User: The target is a bacterial thioredoxin family protein, with this sequence: MEKYFQIHVFGKAGCEKCALLNKRLDQILTEEEWAAFEKVYHDVETVEGLVAFSRTECMNPSSIPGFIINRKNLISGEFHPLPRLLPVAAAAAEEKSLLYSWHGVQTDYSEAGRGIIPPALIRKILEKALQSKPE
The starting minibinder is: NKMSKEEKFLKIWKSFLRVMHSDDKDKKDILKELVKIFKDFKDLIDDDDDDDDEINEVIKIQYNHLKYQILEYADDDDEDVIELIKNN

Structure prediction before any mutation:
């Protein structure tokens, strides 16, 4: 099946929560309803990963791991971030920053987020991405 | 011996990640380290000699994000820090 969405995941080596998010995404993406999605992993402690992370302009370095959803532009064939469609786990940090413009999630280490990105939240984010259409 | 601009960027970035992911830090100590990292970023930006415009754009993105992080940790007693950030 042709891929119309990319899940751009930002993490680093030696991070248990990063490994857990990756595992959860790999498990979820075995399901047929997400066949249009592919995962793209970025290690933010590499030059290439740091550049990719920085270009999001929407991700807080203190809230790793996280991911954003890119959608294929049907004219250019290139993938671009979806605008924010759902509240993210780090909502309090967002009020103090211009960074959270894209559809996705970062780990929310506050009492409210408890440092968890549960599978149900991941599925909701993917479901909303499927419902979005370019104008 | 001479590090590329990309390698310098990554080195400063790793220091920033270490500061932001430390488990038990006094807020004032965090602010002090962030200001030091800010100065390192500013020095990197000011070293603009016909270097790759693409990497310079990316460095500025993280530099501007760092400004927001510093302002989050700064309070009324940190007027010198706030003025430093606003003037750069």

Model: All the structures and outcomes here are computed predictions, untested by experiment.

User: How would binding shift if the binder took on E6A/M20L?

Model: It is predicted to strengthen. In the binder's first helix, A6 keeps the glutamate's contact with target V47, without the charge. M20 meets only target S62, whereas L20 also reaches P61. Both swaps plausibly suit these nonpolar contacts, though their shares can't be separated. This mutant becomes the reference.

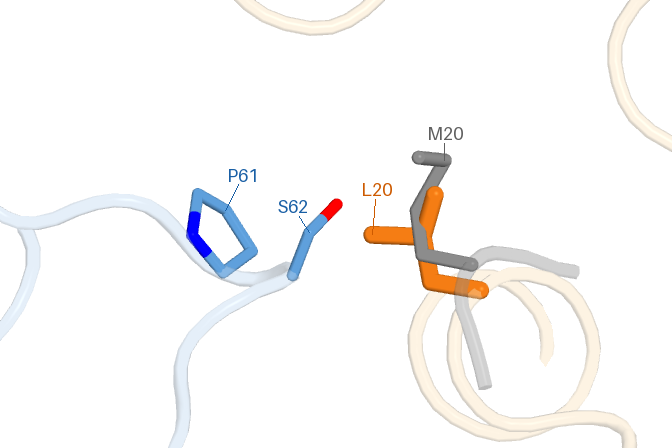
M20L beside target P61 and S62, with the old side chain gray, the new one orange and target residues blue. These views use one predicted model apiece and draw its polar contacts as dashes; the text counts only contacts that most of the models share.

User: After F16M/I61T/H65N, does binding go down?

Model: No, it stays about level in the prediction. M16 rests against target P61 as the phenylalanine does. In the binder's third helix, T61 grazes target S54 just like isoleucine, while N65 gives up the histidine's faint contact with target M59 and P61. Binder Q69 gains hydrogen bonds to target N60 and S62, but the reference stays.

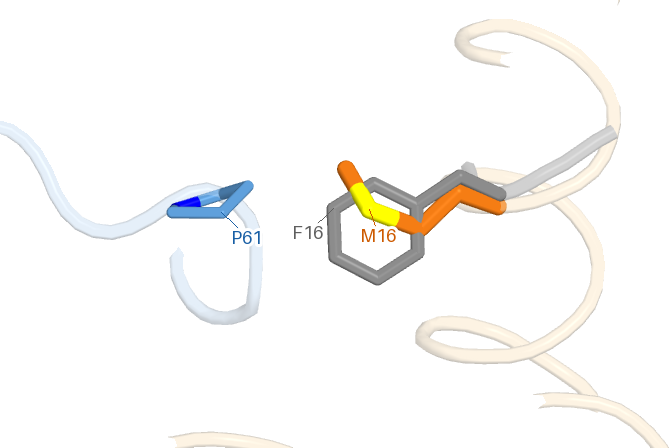
F16M beside target P61.

User: Would W13D/F16I hurt the binder's grip?

Model: Yes, predicted binding weakens sharply, and the binder has no reliable placement. W13 lies against target L50, F53 and P61 and hydrogen-bonds to the backbone of V44, while F16 also covers P61. A short, charged aspartate is probably a poor match for that greasy patch, although F16I may contribute. Neither swap is kept.

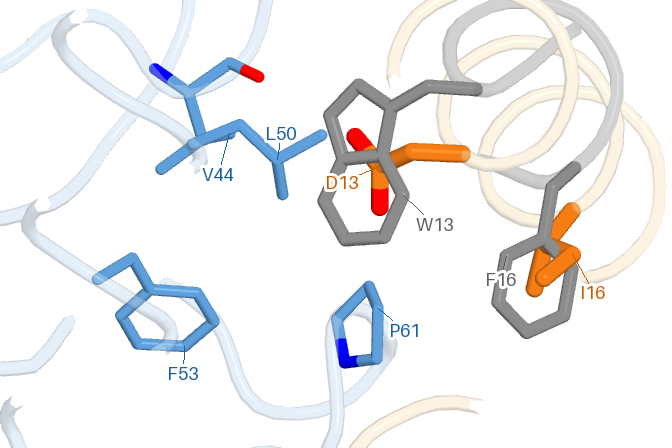
W13D and F16I with target V44, L50, F53 and P61.

User: If we make K14Y/V58H, do we lose affinity?

Model: Yes, predicted affinity falls steeply, and the binder docks differently. K14 sits against target E45, but Y14 ends up by M59, N60 and P61. V58 fits against target V51 and S54, while H58 meets L50 and V51 and hydrogen-bonds to S54. The bulkier rings may not fit the original arrangement, so the reference stands.

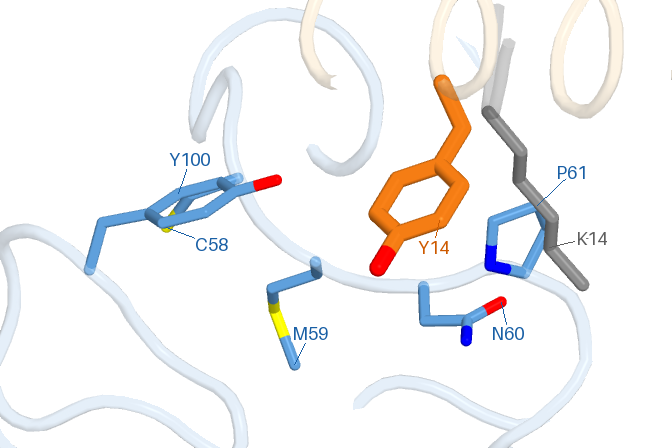
K14Y near target M59, N60 and P61, with the old binder laid onto the new pose.

User: Does L10E/Q62F help or hurt?

Model: It is predicted to hurt badly, leaving no trustworthy docking arrangement. L10 nestles against target E45, T46 and V47, where a glutamate would bring negative charge close to E45. Q62 hydrogen-bonds to target S54, which phenylalanine's side chain cannot do. Either could explain the loss, and both are dropped.

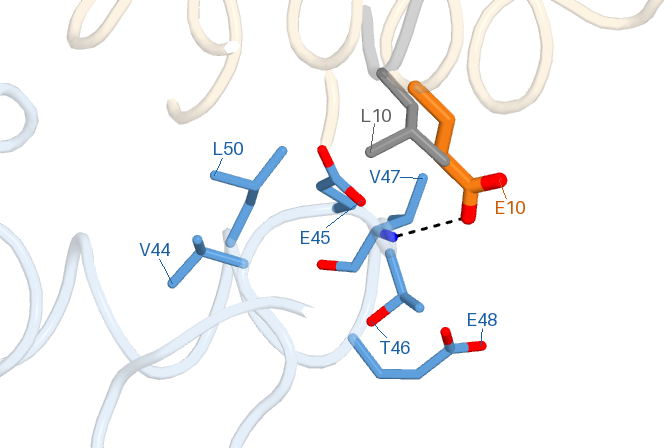
L10E among target residues including E45, T46 and V47.

User: Is I30K/I59A/Q69L likely to make the binder stickier?

Model: Yes, likely stickier. Binder positions 30, in the second helix, and 59, in the third, have no lasting target contact before or after, and L69 loses the glutamine's light contact with target N60 and S62. Elsewhere, binder L17 gains target E45, and H21 leaves target S62 for I64 and a hydrogen bond to K12. Any benefit seems indirect, since the swapped residues' own contacts don't explain it. This is the new reference.

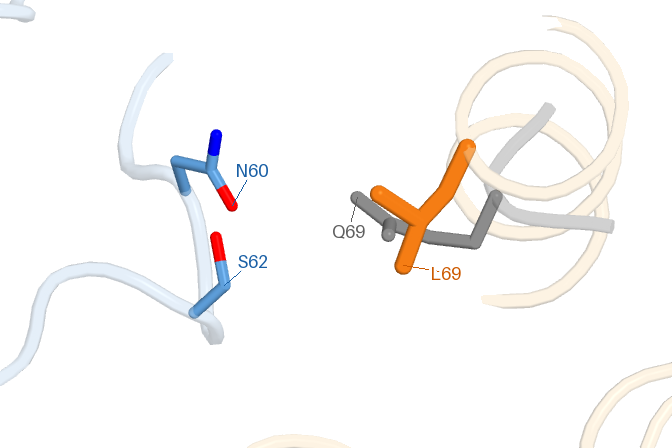
Q69L near target N60 and S62.

User: How would binding shift with A6W/E54W?

Model: It would likely weaken. W6 adds target V51 to the alanine's contact with V47. W54 still touches V51 but gives up the glutamate's salt bridge to target R55. Binder L10 also loses target V47, and H21 its bond to target K12, so the large rings may nudge the helices out of place. The reference is unchanged.

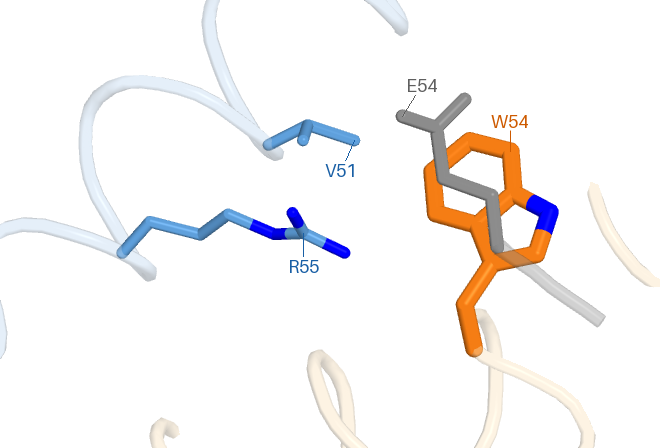
E54W beside target V51 and R55.

User: After L10Q/E57D/Q62N, does binding go down?

Model: Yes, predicted binding drops a long way. Q10 hydrogen-bonds to the backbone of target E45 and keeps V47, but loses the leucine's contact with T46 and L50. The shorter D57 only brushes target R55, where binder E57 makes a salt bridge. N62 still bonds to target S54, with less surface contact. The new hydrogen bond apparently can't repay these losses, and the mutant is set aside.

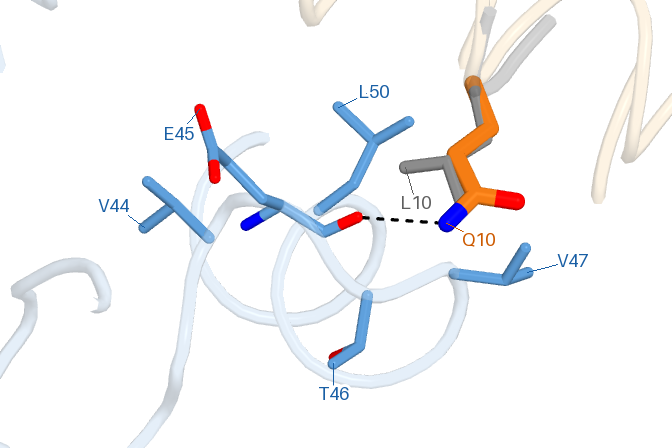
L10Q with target V44, E45, T46, V47 and L50.

User: Would F9M/I61M hurt the binder's grip?

Model: Yes, it is expected to weaken binding. M9 still meets target L50, and M61 still meets target S54 and E57, while binder H65 loses a hydrogen bond to the backbone of target E57. With the partners so similar, the cause is unclear, though flexible methionines may hold their shape less well than the originals. The reference stays.

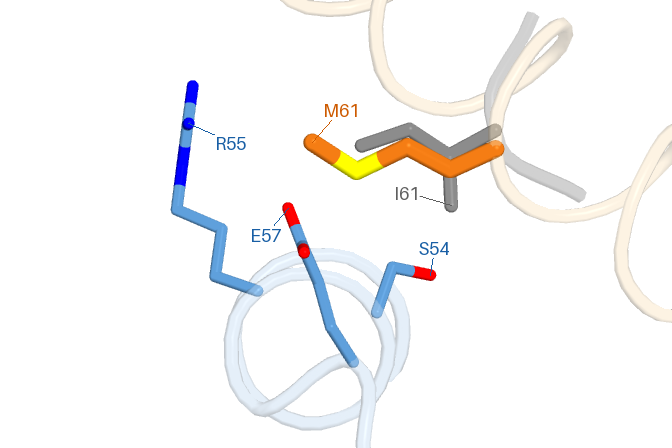
I61M beside target S54, R55 and E57.

User: If we make F9V/L10Q, do we lose affinity?

Model: Yes, computed affinity falls heavily. V9 scarcely reaches target L50, which the phenylalanine covers. Q10 again bonds to the backbone of target E45, this time keeping V47 and L50 but losing T46. Binder A6 also slips off target V47. A smaller residue next to a more polar one probably loosens this hydrophobic cluster, and neither is retained.

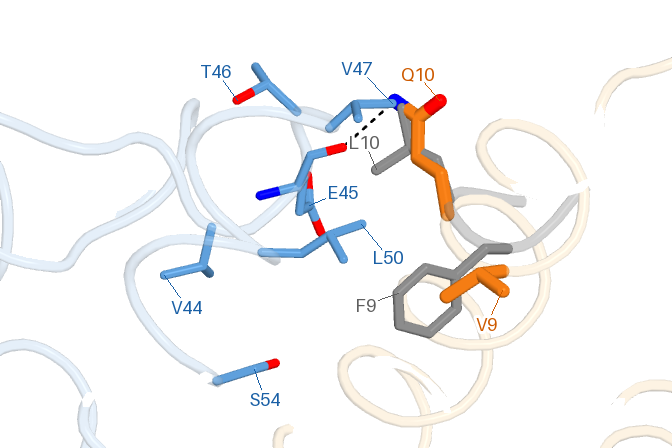
L10Q and F9V with target residues including E45, T46, V47 and L50.

User: Does V58I/I61D help or hurt?

Model: It hurts a great deal in the prediction. I58 keeps target V51 and S54 but loses the valine's contact with R55. D61 falls away from target S54 and E57, which the isoleucine lies against. Repulsion between the aspartate and target E57 is a plausible cause, though the extra bulk at binder position 58 could matter too. The reference holds.

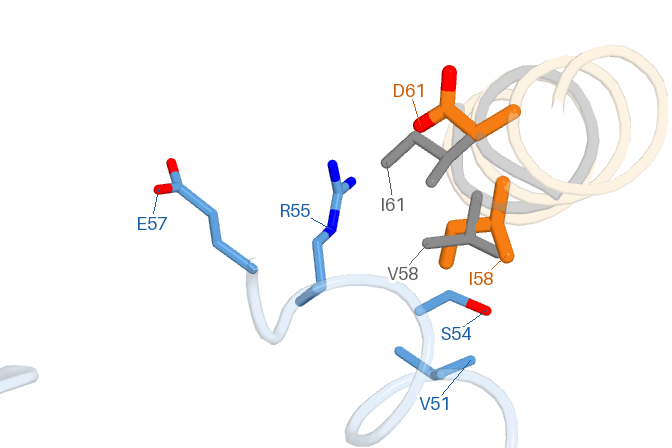
V58I and I61D with target V51, S54, R55 and E57.

User: Is W13M/K14A likely to make the binder stickier?

Model: No, likely far less sticky. M13 retains target L50 but loses the tryptophan's hold on V44, F53 and P61. A14 no longer reaches target E45, removing a positive charge from beside that acid. Methionine is hydrophobic, so this hints that binder position 13 also needs breadth, although the lost lysine clouds the comparison. Both swaps are discarded.

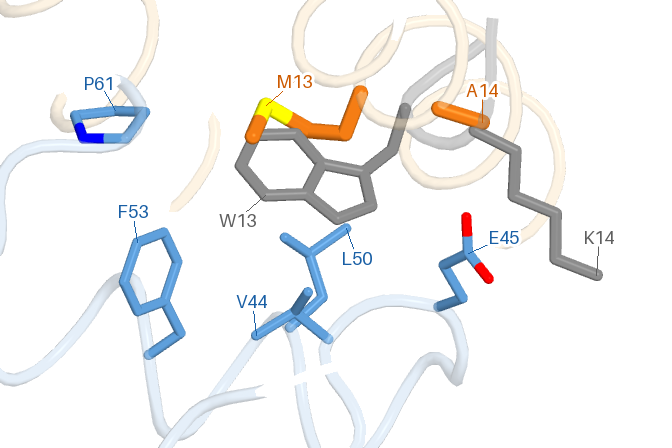
W13M and K14A with target V44, E45, L50, F53 and P61.

User: How would binding shift if the binder took on F9Y/L17M?

Model: It would probably weaken. Y9 keeps target L50 and adds a hydrogen bond to S54. M17 meets target I64 in place of the leucine's E45, while binder H21 loses target I64 and its bond to K12. The methionine may displace that histidine, or the tyrosine's hydroxyl may be costly to bury. The reference stays.

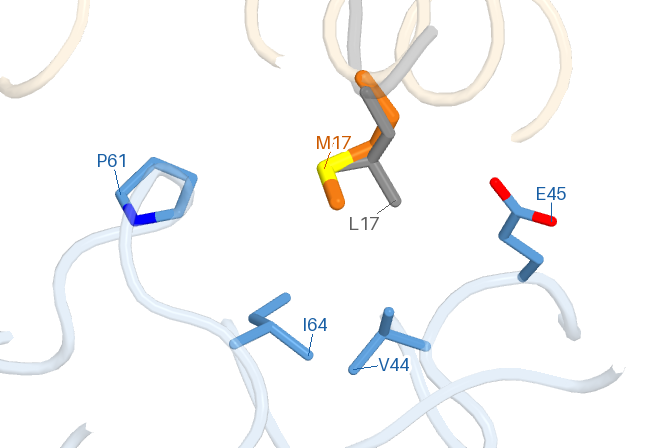
L17M near target V44, E45, P61 and I64.

User: After W13F/H21F, does binding go down?

Model: No, it is predicted to go up instead. F13 gives up the tryptophan's backbone hydrogen bond but lies against target V44, L50, F53 and P61. F21 trades the histidine's bonds to target K12 and the P61 backbone for contact with S62 and Y109, keeping I64. Binder L17 gains target P61 and I64, and H65 bonds to target N60. Better nonpolar coverage seems to outweigh the lost bonds, though neither swap can be credited alone. This mutant becomes the reference.

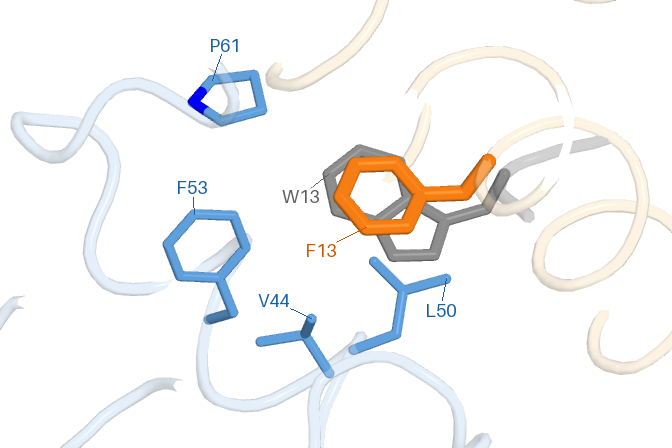
W13F against target V44, L50, F53 and P61.

User: Would L10Q/E54Y hurt the binder's grip?

Model: Yes, modelled binding weakens greatly. Q10 once more bonds to the backbone of target E45 while losing T46 and L50. Y54 touches target V51 and replaces the salt bridge to R55 with a hydrogen bond. Every mutant carrying L10Q fares very poorly in the predictions, which casts suspicion on it, although it never appears alone. Neither swap is kept.

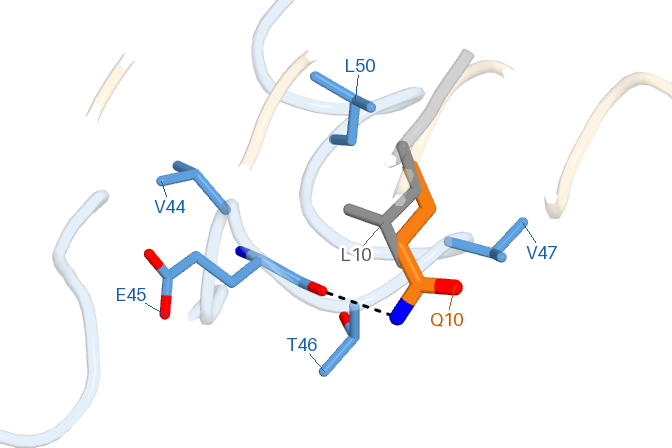
L10Q beside target V44, E45, T46, V47 and L50.

User: If we make E54A/H65W, do we lose affinity?

Model: No, predicted affinity is roughly kept. A54 loses the salt bridge and only skims target R55. W65 preserves the histidine's bonds to the backbone of target E57 and M59, loses the bond to N60, and spreads from C58 through P61 and over to K96. Either the wider contact offsets the missing salt bridge or that bridge matters little. The reference is unchanged.

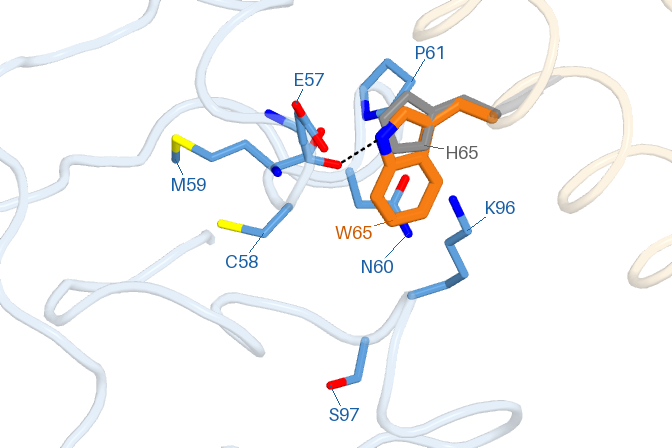
H65W with target residues including E57, C58, M59, N60, P61 and K96.

User: Does F16M/L20E/I61V help or hurt?

Model: Neither, according to the prediction. M16 keeps target P61, and V61 keeps the isoleucine's contacts with target S54 and E57. E20 stays by target S62 but loses P61, and binder H65 loses its bond to target N60. These positions appear to accept some variation, even a charge at 20, but the reference remains.

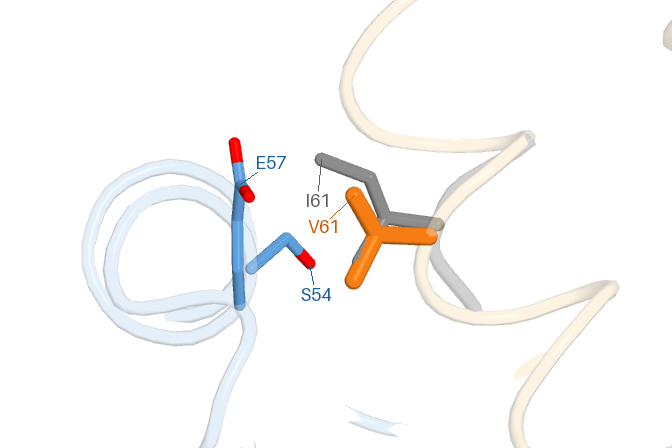
I61V beside target S54 and E57.

User: Is I61T/H65S likely to make the binder stickier?

Model: No, likely less sticky. T61 still meets target S54 and E57, but little S65 loses the histidine's hydrogen bonds to target E57, M59 and N60 and hardly reaches P61. That points toward H65S. The earlier mutant with I61T/H65N may have held level because the histidine had only faint contacts to lose in that reference. These swaps are dropped.

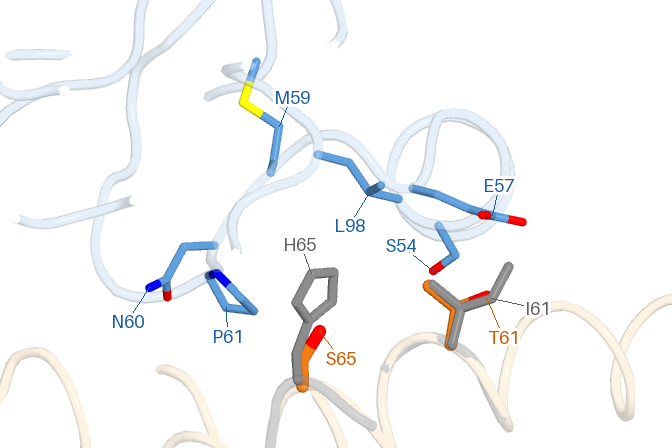
H65S and I61T with target residues including S54, E57, M59, N60 and P61.

User: How would binding shift with F9T/L17Y?

Model: It would likely weaken a lot. T9 makes only glancing contact with target L50. Y17 loses target E45, keeps P61 and I64, adds K12 and V44, and hydrogen-bonds to the P61 backbone. As with F9V, shrinking binder position 9 may leave L50 poorly covered, though the tyrosine could also crowd its site. The reference stands.

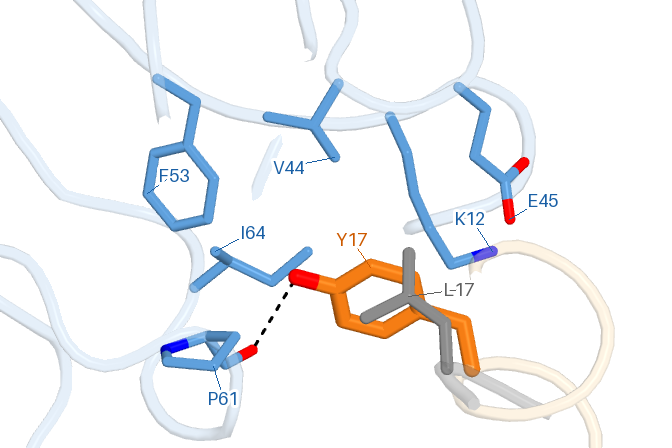
L17Y among target residues including K12, V44, E45, P61 and I64.

User: Which design comes out best, and what does this target want from a binder?

Model: The best carries E6A/W13F/M20L/H21F/I30K/I59A/Q69L. It is predicted to bind far better than the start, with a confidently modelled interface. Its sequence is: NKMSKAEKFLKIFKSFLRVLFSDDKDKKDKLKELVKIFKDFKDLIDDDDDDDDEINEVAKIQYNHLKYLILEYADDDDEDVIELIKNN

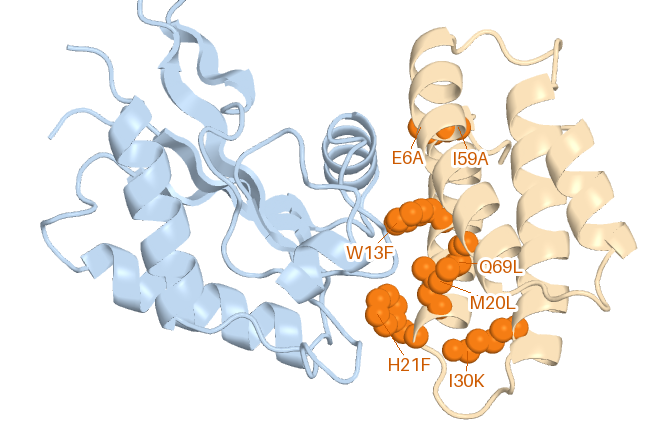
The final complex, with the target pale blue, the binder pale orange and side chains that differ from the start as orange spheres.

Model: The predictions favor a largely nonpolar face on the binder's first helix. F9 covers target L50, L10 fits against target E45, T46, V47 and L50, and an aromatic ring at 13 spans target V44, L50, F53 and P61. Binder L17 and F21 extend that face toward target I64 and Y109, with small A6 by target V47 and positive K14 by target E45. Binder positions 16 and 20 look more forgiving.

On the third helix, they favor compact V58 against target V51 and S54, isoleucine or valine at 61, Q62 bonding to target S54, and histidine or tryptophan at 65 to reach the backbone of target E57 and M59. Binder E54 pairs with target R55, though that salt bridge may be replaceable.

Since the swaps come in groups, the cautions are inferences. The predictions argue against polar residues at binder position 10, small ones at 9, nonaromatic ones at 13, aspartate at 61, serine at 65, and large rings at 6, 14, 17, 54 or 58. They also disfavor giving up hydrophobic fit for an extra hydrogen bond.